Changes to a minibinder against a bacterial N-acetyltransferase

The target was bacterial [ribosomal protein bS18]-alanine N-acetyltransferase.

Target sequence: MKQAWDLARLRYEPMQRADLGEVLALEQSVYPYPWSMANFADSLDSGYQAWVLRDQGGALLGYFLVMPMVDEVHLLNVAVAADRQGQGLGHLLLNQSVACARGLGMASVLLEVRPSNTRALAIYERYGFKQIGRRKGYYPAANQLREDAIVMRFDV

Starting binder sequence: MDEKLYKLLEKGVIKFDFEYTEKYGGNFENQEYEEVLEKVFEFVKKENEEELKDLSEEELRELVSKVFKKLKDLFFVPSQ

Predicted starting complex, target first:
Amino acid sequence: MKQAWDLARLRYEPMQRADLGEVLALEQSVYPYPWSMANFADSLDSGYQAWVLRDQGGALLGYFLVMPMVDEVHLLNVAVAADRQGQGLGHLLLNQSVACARGLGMASVLLEVRPSNTRALAIYERYGFKQIGRRKGYYPAANQLREDAIVMRFDV
Amino acid sequence: MDEKLYKLLEKGVIKFDFEYTEKYGGNFENQEYEEVLEKVFEFVKKENEEELKDLSEEELRELVSKVFKKLKDLFFVPSQ
């Protein structure tokens, strides 16, 4: 009952350049300071692990990108379509991010999140991420201000 | 051997990012690639003088540049 989605109806696929139009549209719909098309394209060129999540009809439900580092993967971007939030998809994308880390033999998953993004914070805390630090003024904010990032880690 | 050196340089590049943003705030999204690379190079060199003493400066610059290019999204693109 907690999951709205039958897993057999979901498809994880490697993100490709052909996906970027839809990915960018989703990014722009859920983030006030979205990545650019160039940012996504550069990530694909860098060889990071990037995945899209689609339903059986091919609709984009969400995506994530992780960058492998020495002992950790860095979850660079994760998003769920605005009209699909609250249905457990964020948890599923985190599961896949952790699976990427595990498959690479990494010890943990690292991420940054805005303190003002209380929804994401709650999701990460419930999933088991722990706050390990803070990056002063990391994020752009309204009125030429900056917002700190909370740095969180999940041990794999 | 090359793997150990790569890991040392990668840790240094990542350390620079976190220490710089902790001390000065912000990130590097509005700075030029080569300007940031030079700062990273000087930091990594200073932080690891003993381990890197047998590399020429030119060799070290080439290696740091390769590692930095792989990790550039840490610097120029705030995570989401």

All structures and binding effects here were model predictions, and experiments might show something different.

The first variant put arginine in place of Lys11, in the binder's first helix, and predicted binding was about the same. Arginine kept lysine's contact with target Val70 and added a salt bridge to target Asp71, without evident benefit. The starting design remained the parent.

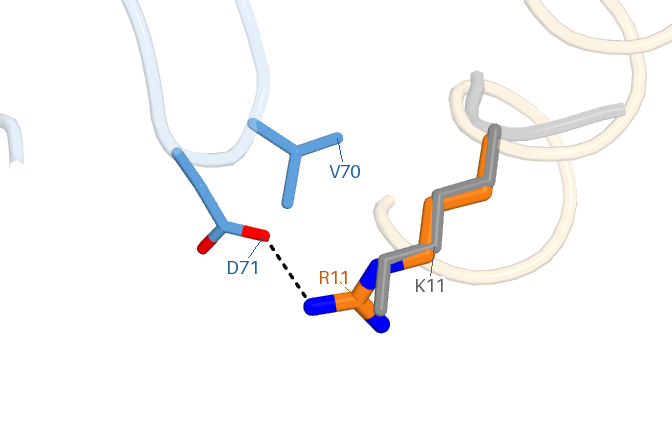
Arginine in place of Lys11 near target Val70 and Asp71, with the old side chain gray, the new one orange and target residues blue. In every panel, a dashed line is a polar contact in that particular model; only those that persist from model to model count as bonds in the text.

Leucine in place of Pro78, in the binder's C-terminal tail, was computed to be neutral. It kept the backbone hydrogen bond to target Trp35 and the packing against target Tyr138, while trading Tyr139 for Pro140. Contacts gained along the binder's first helix may have offset those lost by its Asn27, Lys70 and Lys72. Proline stayed.

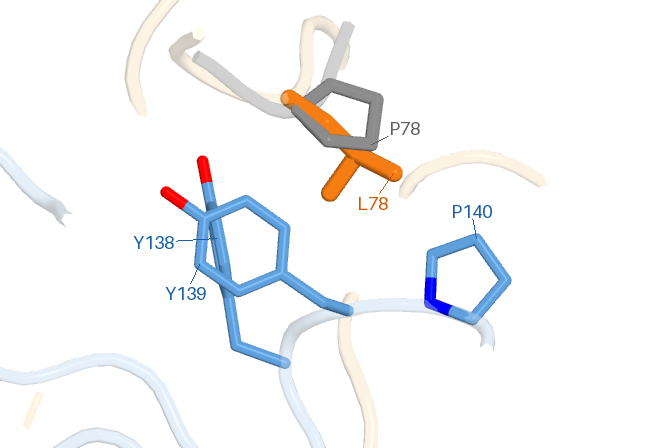
Leucine in place of Pro78, with target Tyr138, Tyr139 and Pro140.

Next door, leucine in place of Ser79 was level with the parent by the score and was not kept. Serine's side-chain hydrogen bonds to target Glu112 and Tyr139 disappeared, but the backbone bonds survived, and new packing against target His74 perhaps compensated.

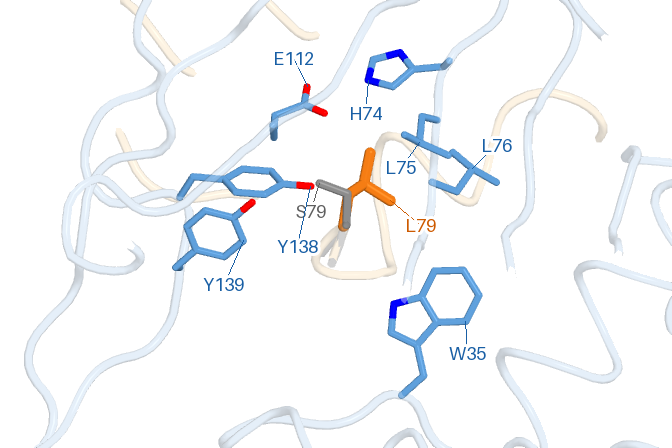
Leucine in place of Ser79, with target His74, Leu76, Glu112 and Tyr139.

Valine in place of Ile14, in the first helix, was expected neither to help nor to hurt. Isoleucine rested against target Met69, which the shorter valine hardly reached, suggesting that this contact contributed little. The parent was unchanged.

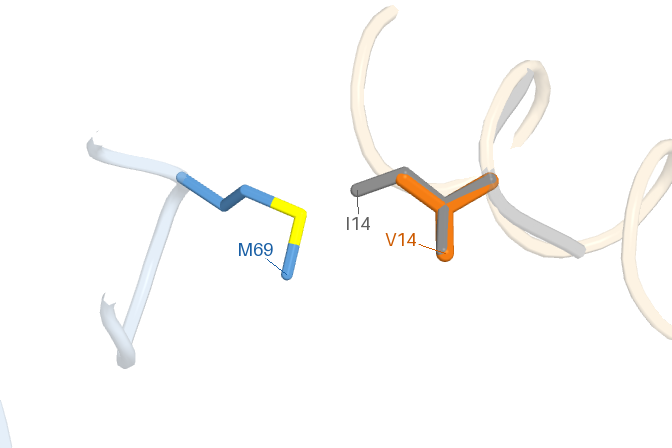
Valine in place of Ile14, with target Met69.

Methionine in place of Glu10, one helical turn earlier, was computed to be favorable. Both side chains lay against target Met69 and Val70, although methionine gave up a hydrogen bond to the Val70 backbone, and binder Lys72 lost one to target Ser46. An uncharged, greasy side chain probably suited this hydrophobic patch better than a carboxylate. This variant became the parent.

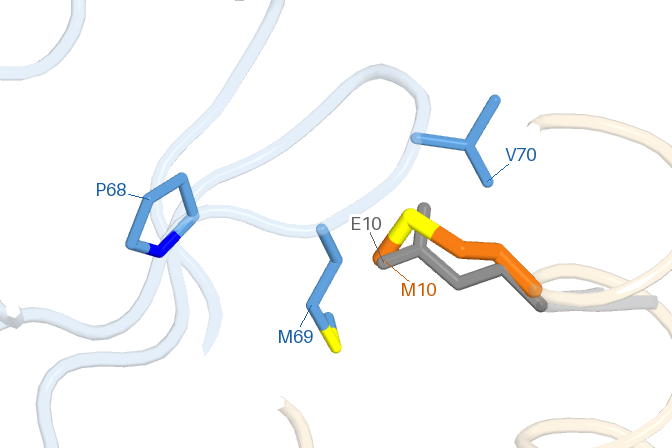
Methionine in place of Glu10, with target Pro68, Met69 and Val70.

With tyrosine in place of Ile14, predicted binding was weaker. The ring still met target Met69, while the distant binder Gln80 stopped packing against target Glu27. Since valine had been tolerated, tyrosine may have been too bulky or polar, though the contacts did not settle this. Isoleucine was retained.

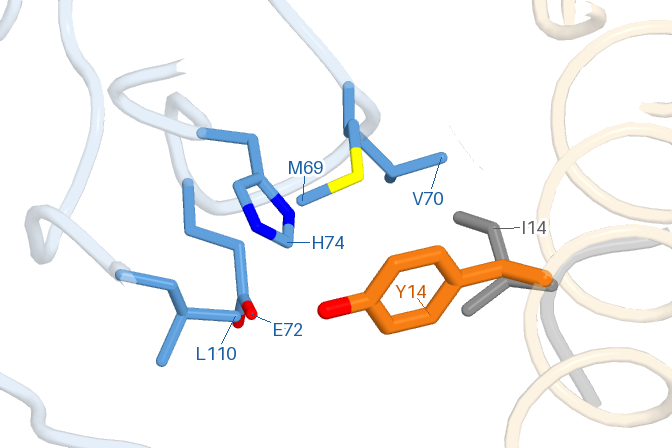
Tyrosine in place of Ile14, with target Met69, Val70, Glu72, His74 and Leu110.

Tyrosine in place of Asp17, further along the first helix, left predicted binding essentially unchanged and was set aside. The salt bridge to target Arg135 gave way to a hydrogen bond and packing with the same arginine, while binder Met10 lost touch with target Met69. The exchange appeared to be even.

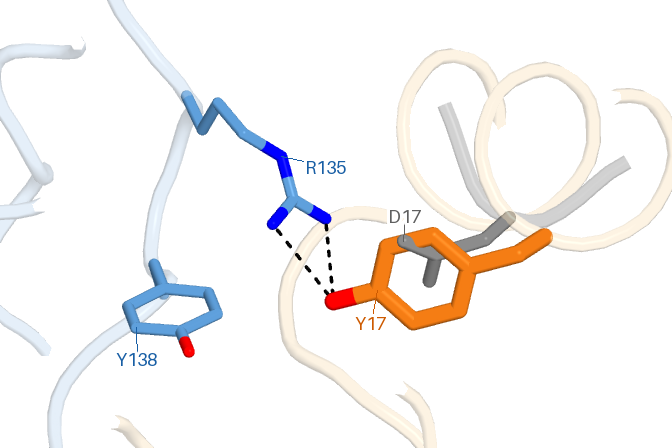
Tyrosine in place of Asp17, with target Arg135 and Tyr138.

Phenylalanine in place of Asp17 was superior by the score and joined Met10 in the parent. It replaced the salt bridge with packing alone against target Arg135. Aromatic rings can lie favorably against arginine, but tyrosine had brought no gain, so its hydroxyl may have carried a cost in desolvation or positioning.

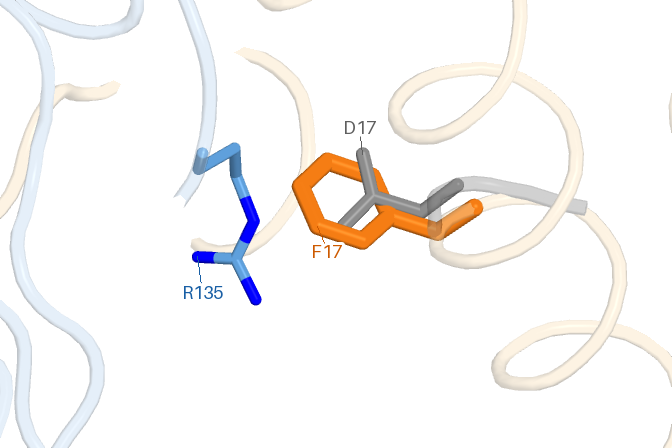
Phenylalanine in place of Asp17, with target Arg135.

Back in the tail, asparagine in place of Ser79 was expected to hurt. Its side chain still bonded to target Glu112 but exchanged target Tyr139 for His74, and binder Asp73 came away from target Leu76. Leucine had been tolerated without the Tyr139 side-chain bond, so an awkwardly placed amide seemed a likelier cause than size or that loss. Serine stayed.

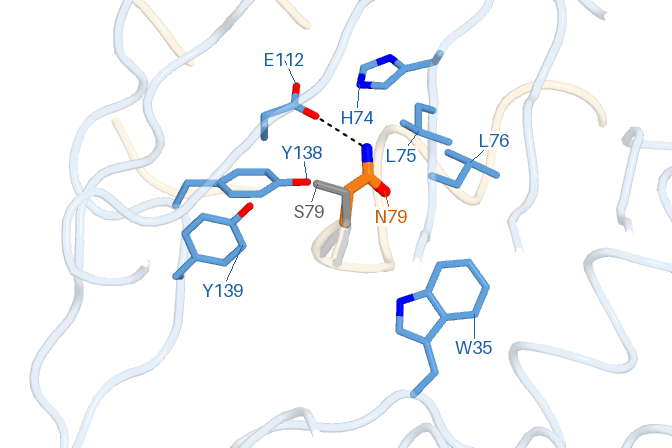
Asparagine in place of Ser79, with target His74, Leu76, Glu112 and Tyr139.

Asparagine in place of Gln80, the binder's terminal residue, made predicted binding much weaker. Glutamine had nestled against target Glu27, Tyr31, Trp35 and Asn77, hydrogen bonding to Glu27 and the Tyr33 backbone while pairing its main chain with target Leu76 and Val78. Asparagine kept the Glu27 bond and found others to target Asn77 and Arg114, but lost those links to the target backbone. Being one methylene shorter apparently forced the terminus to reseat, and the change was dropped.

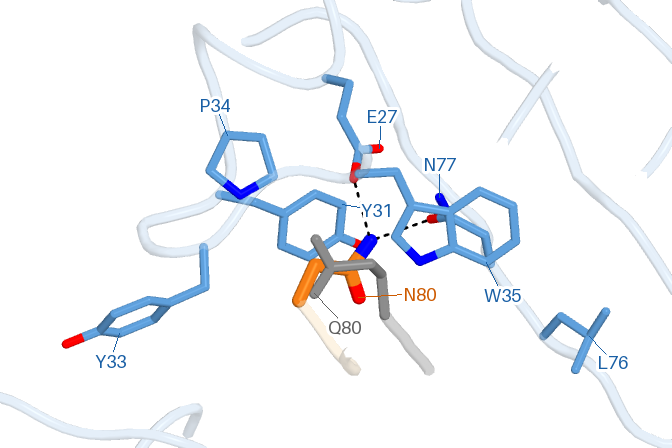
Asparagine in place of Gln80, with target Glu27, Tyr31, Tyr33, Trp35 and Asn77.

Leucine in place of Phe17 was inferior by the score, so phenylalanine remained. Leucine still touched target Arg135, suggesting that a flat ring offered something a branched aliphatic group did not. Contacts also shifted elsewhere, with losses at binder Leu71, Lys72 and Asp73, so the cause may not have been purely local.

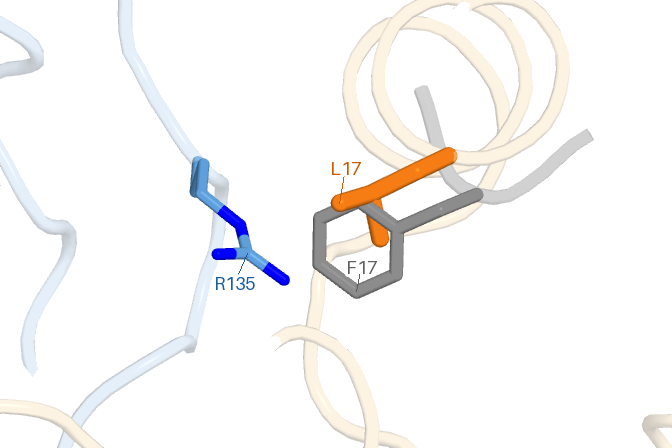
Leucine in place of Phe17, with target Arg135.

Tyrosine in place of Gln80 was computed to be strongly unfavorable and was discarded. It preserved the bonds to the target backbone but lost the one to target Glu27. Binder Ser79 also lost its side-chain bond to target Tyr139, and binder Phe17 its contact with target Arg135. Taken with asparagine, this suggested that the pocket needed the Glu27 and backbone bonds satisfied together.

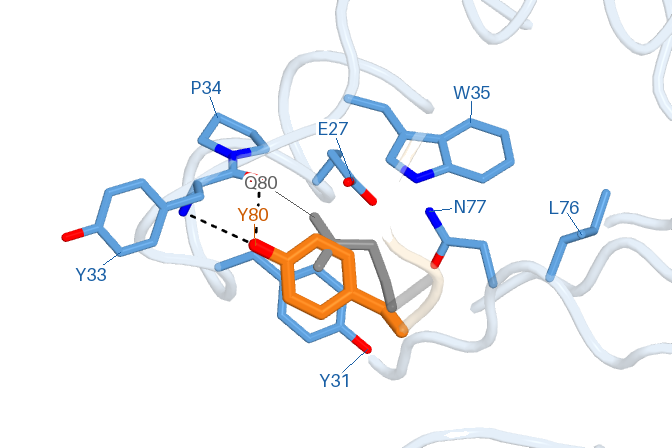
Tyrosine in place of Gln80, with target Glu27, Tyr31, Tyr33, Trp35 and Asn77.

Tryptophan in place of Pro78 was far inferior by the score. Proline had fitted against target Tyr138 and Tyr139, whereas this variant could not be placed reliably, leaving no new contacts to interpret. The indole may simply have been too large for a site that accepted leucine. The parent kept proline.

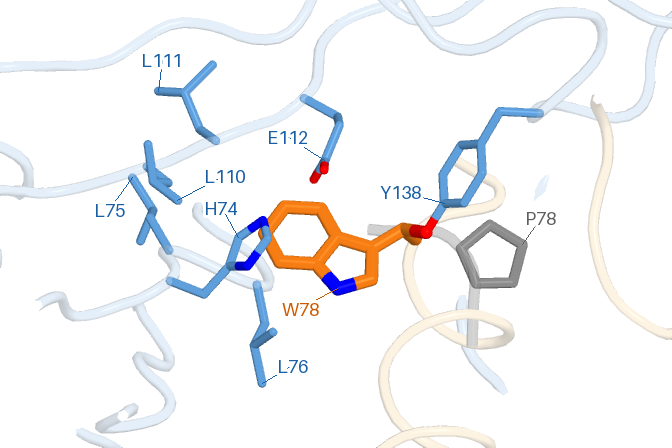
Tryptophan in place of Pro78, with target His74, Leu76, Leu110, Glu112 and Tyr138.

Valine in place of Gly26, in the loop after the first helix, was expected to hurt badly. Glycine had formed a main-chain hydrogen bond with target Lys136. Valine only grazed that residue, and neighboring binder Asn27 lost both its hydrogen bond and its packing with target Tyr138. The close approach of these loops probably depended on glycine's small size or backbone freedom, and glycine was retained.

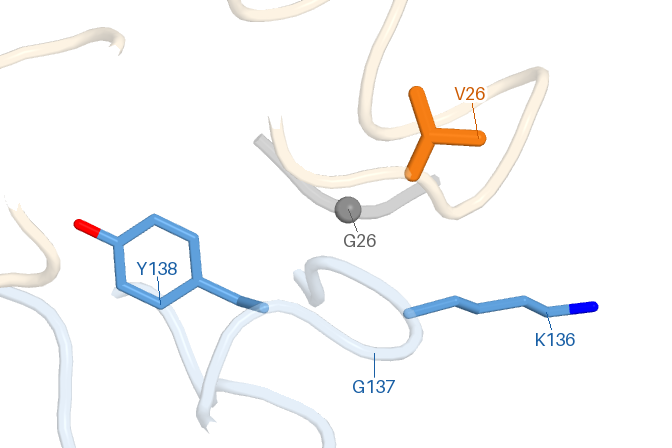
Valine in place of Gly26, with target Lys136, Gly137 and Tyr138.

With isoleucine in place of Asp73, in the binder's third helix, predicted binding was stronger. Aspartate had hydrogen bonded to target Ser43 while lying against target Tyr48 and Leu76. Isoleucine surrendered the bond, kept the packing and extended it to target Trp35 and Asn39, plausibly a better match for these largely nonpolar surroundings. The change was carried into the parent, even though binder Phe17 no longer contacted target Arg135.

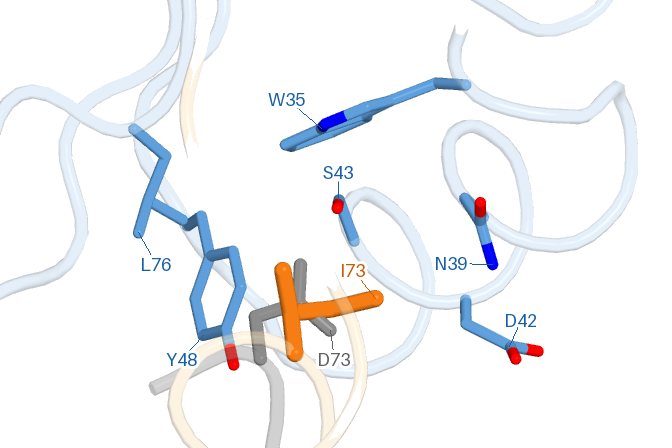
Isoleucine in place of Asp73, with target Trp35, Asn39, Ser43, Tyr48 and Leu76.

Arginine in place of Lys70, in the same helix, made no appreciable difference to the score. Both residues bonded to target Tyr48 through the binder's backbone, which likely explained the indifference to this conservative swap. Lysine stayed.

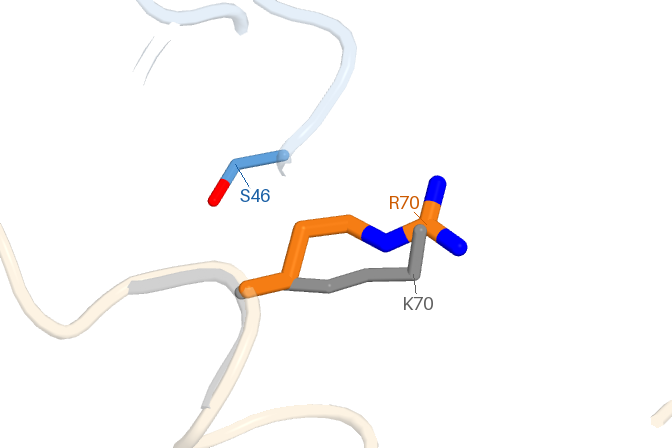
Arginine in place of Lys70, with target Ser46.

Proline in place of Leu74, also in the third helix, was computed to be highly unfavorable and was rejected. It maintained leucine's contact with target Met67 and added target Leu76, while binder Asn27 lost its bond to the backbone of target Tyr138. Local packing did not explain so large a penalty. Proline, with its constrained ring and missing amide hydrogen, may have distorted the helix leading into the tail.

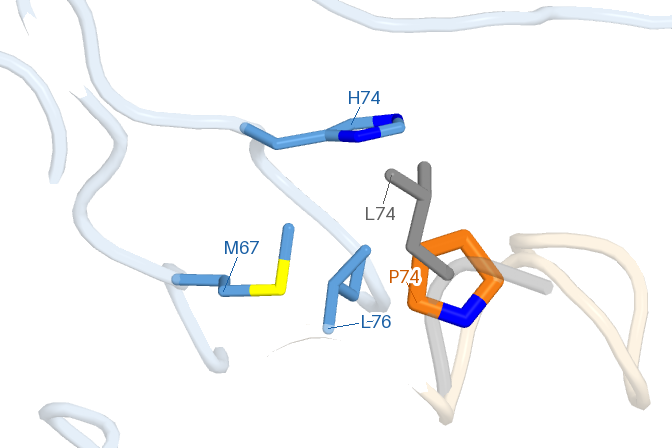
Proline in place of Leu74, with target Met67, His74 and Leu76.

Tryptophan in place of Phe18, in the first helix, gave predicted binding similar to the parent's. The larger ring stayed against target Arg135 and also reached target Leu110 and Val151, but the added contact brought no clear advantage, and it was not adopted.

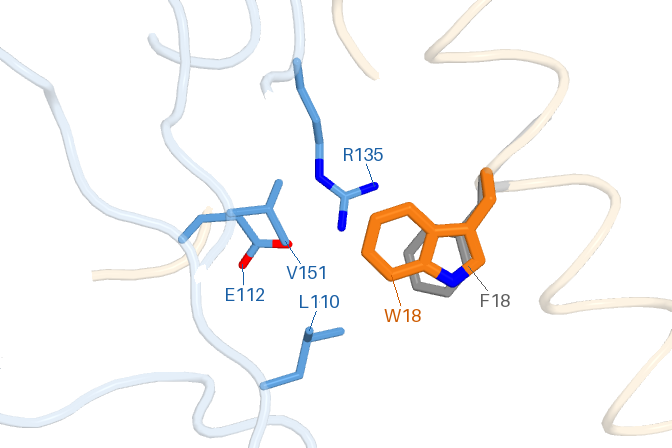
Tryptophan in place of Phe18, with target Leu110, Glu112, Arg135 and Val151.

The best design overall carried methionine in place of Glu10, phenylalanine in place of Asp17 and isoleucine in place of Asp73. Its predicted binding was much stronger than that of the starting design, and its interface was modelled with confidence.

Final binder sequence: MDEKLYKLLMKGVIKFFFEYTEKYGGNFENQEYEEVLEKVFEFVKKENEEELKDLSEEELRELVSKVFKKLKILFFVPSQ

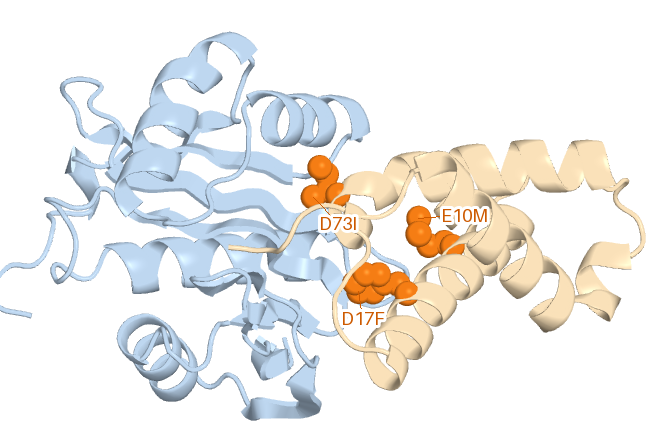
The whole final complex, with the target pale blue, the binder pale orange and the side chains that differ from the start as orange spheres.

Against this target, the predictions favored a binder anchored by a precisely fitted tail and a closely apposed loop. Binder position 80 called for glutamine, which reached target Glu27 and the target backbone together. Serine or leucine served at binder position 79, and proline or leucine at 78. Glycine was preferred at 26, where the binder's main chain met target Lys136, and helix-compatible leucine at 74, against target Met67.

Around those anchors, the predictions favored hydrophobic side chains over acidic ones at three binder positions: methionine at 10 beside target Val70, isoleucine at 73 among target Trp35, Tyr48 and Leu76, and phenylalanine at 17, although its contact with target Arg135 did not persist. They argued against asparagine or tyrosine at binder position 80, asparagine at 79, tryptophan at 78, proline at 74, valine at 26, leucine at 17 and tyrosine at 14. An extra salt bridge at 11 or a larger ring at 18 added contacts without improving predicted binding.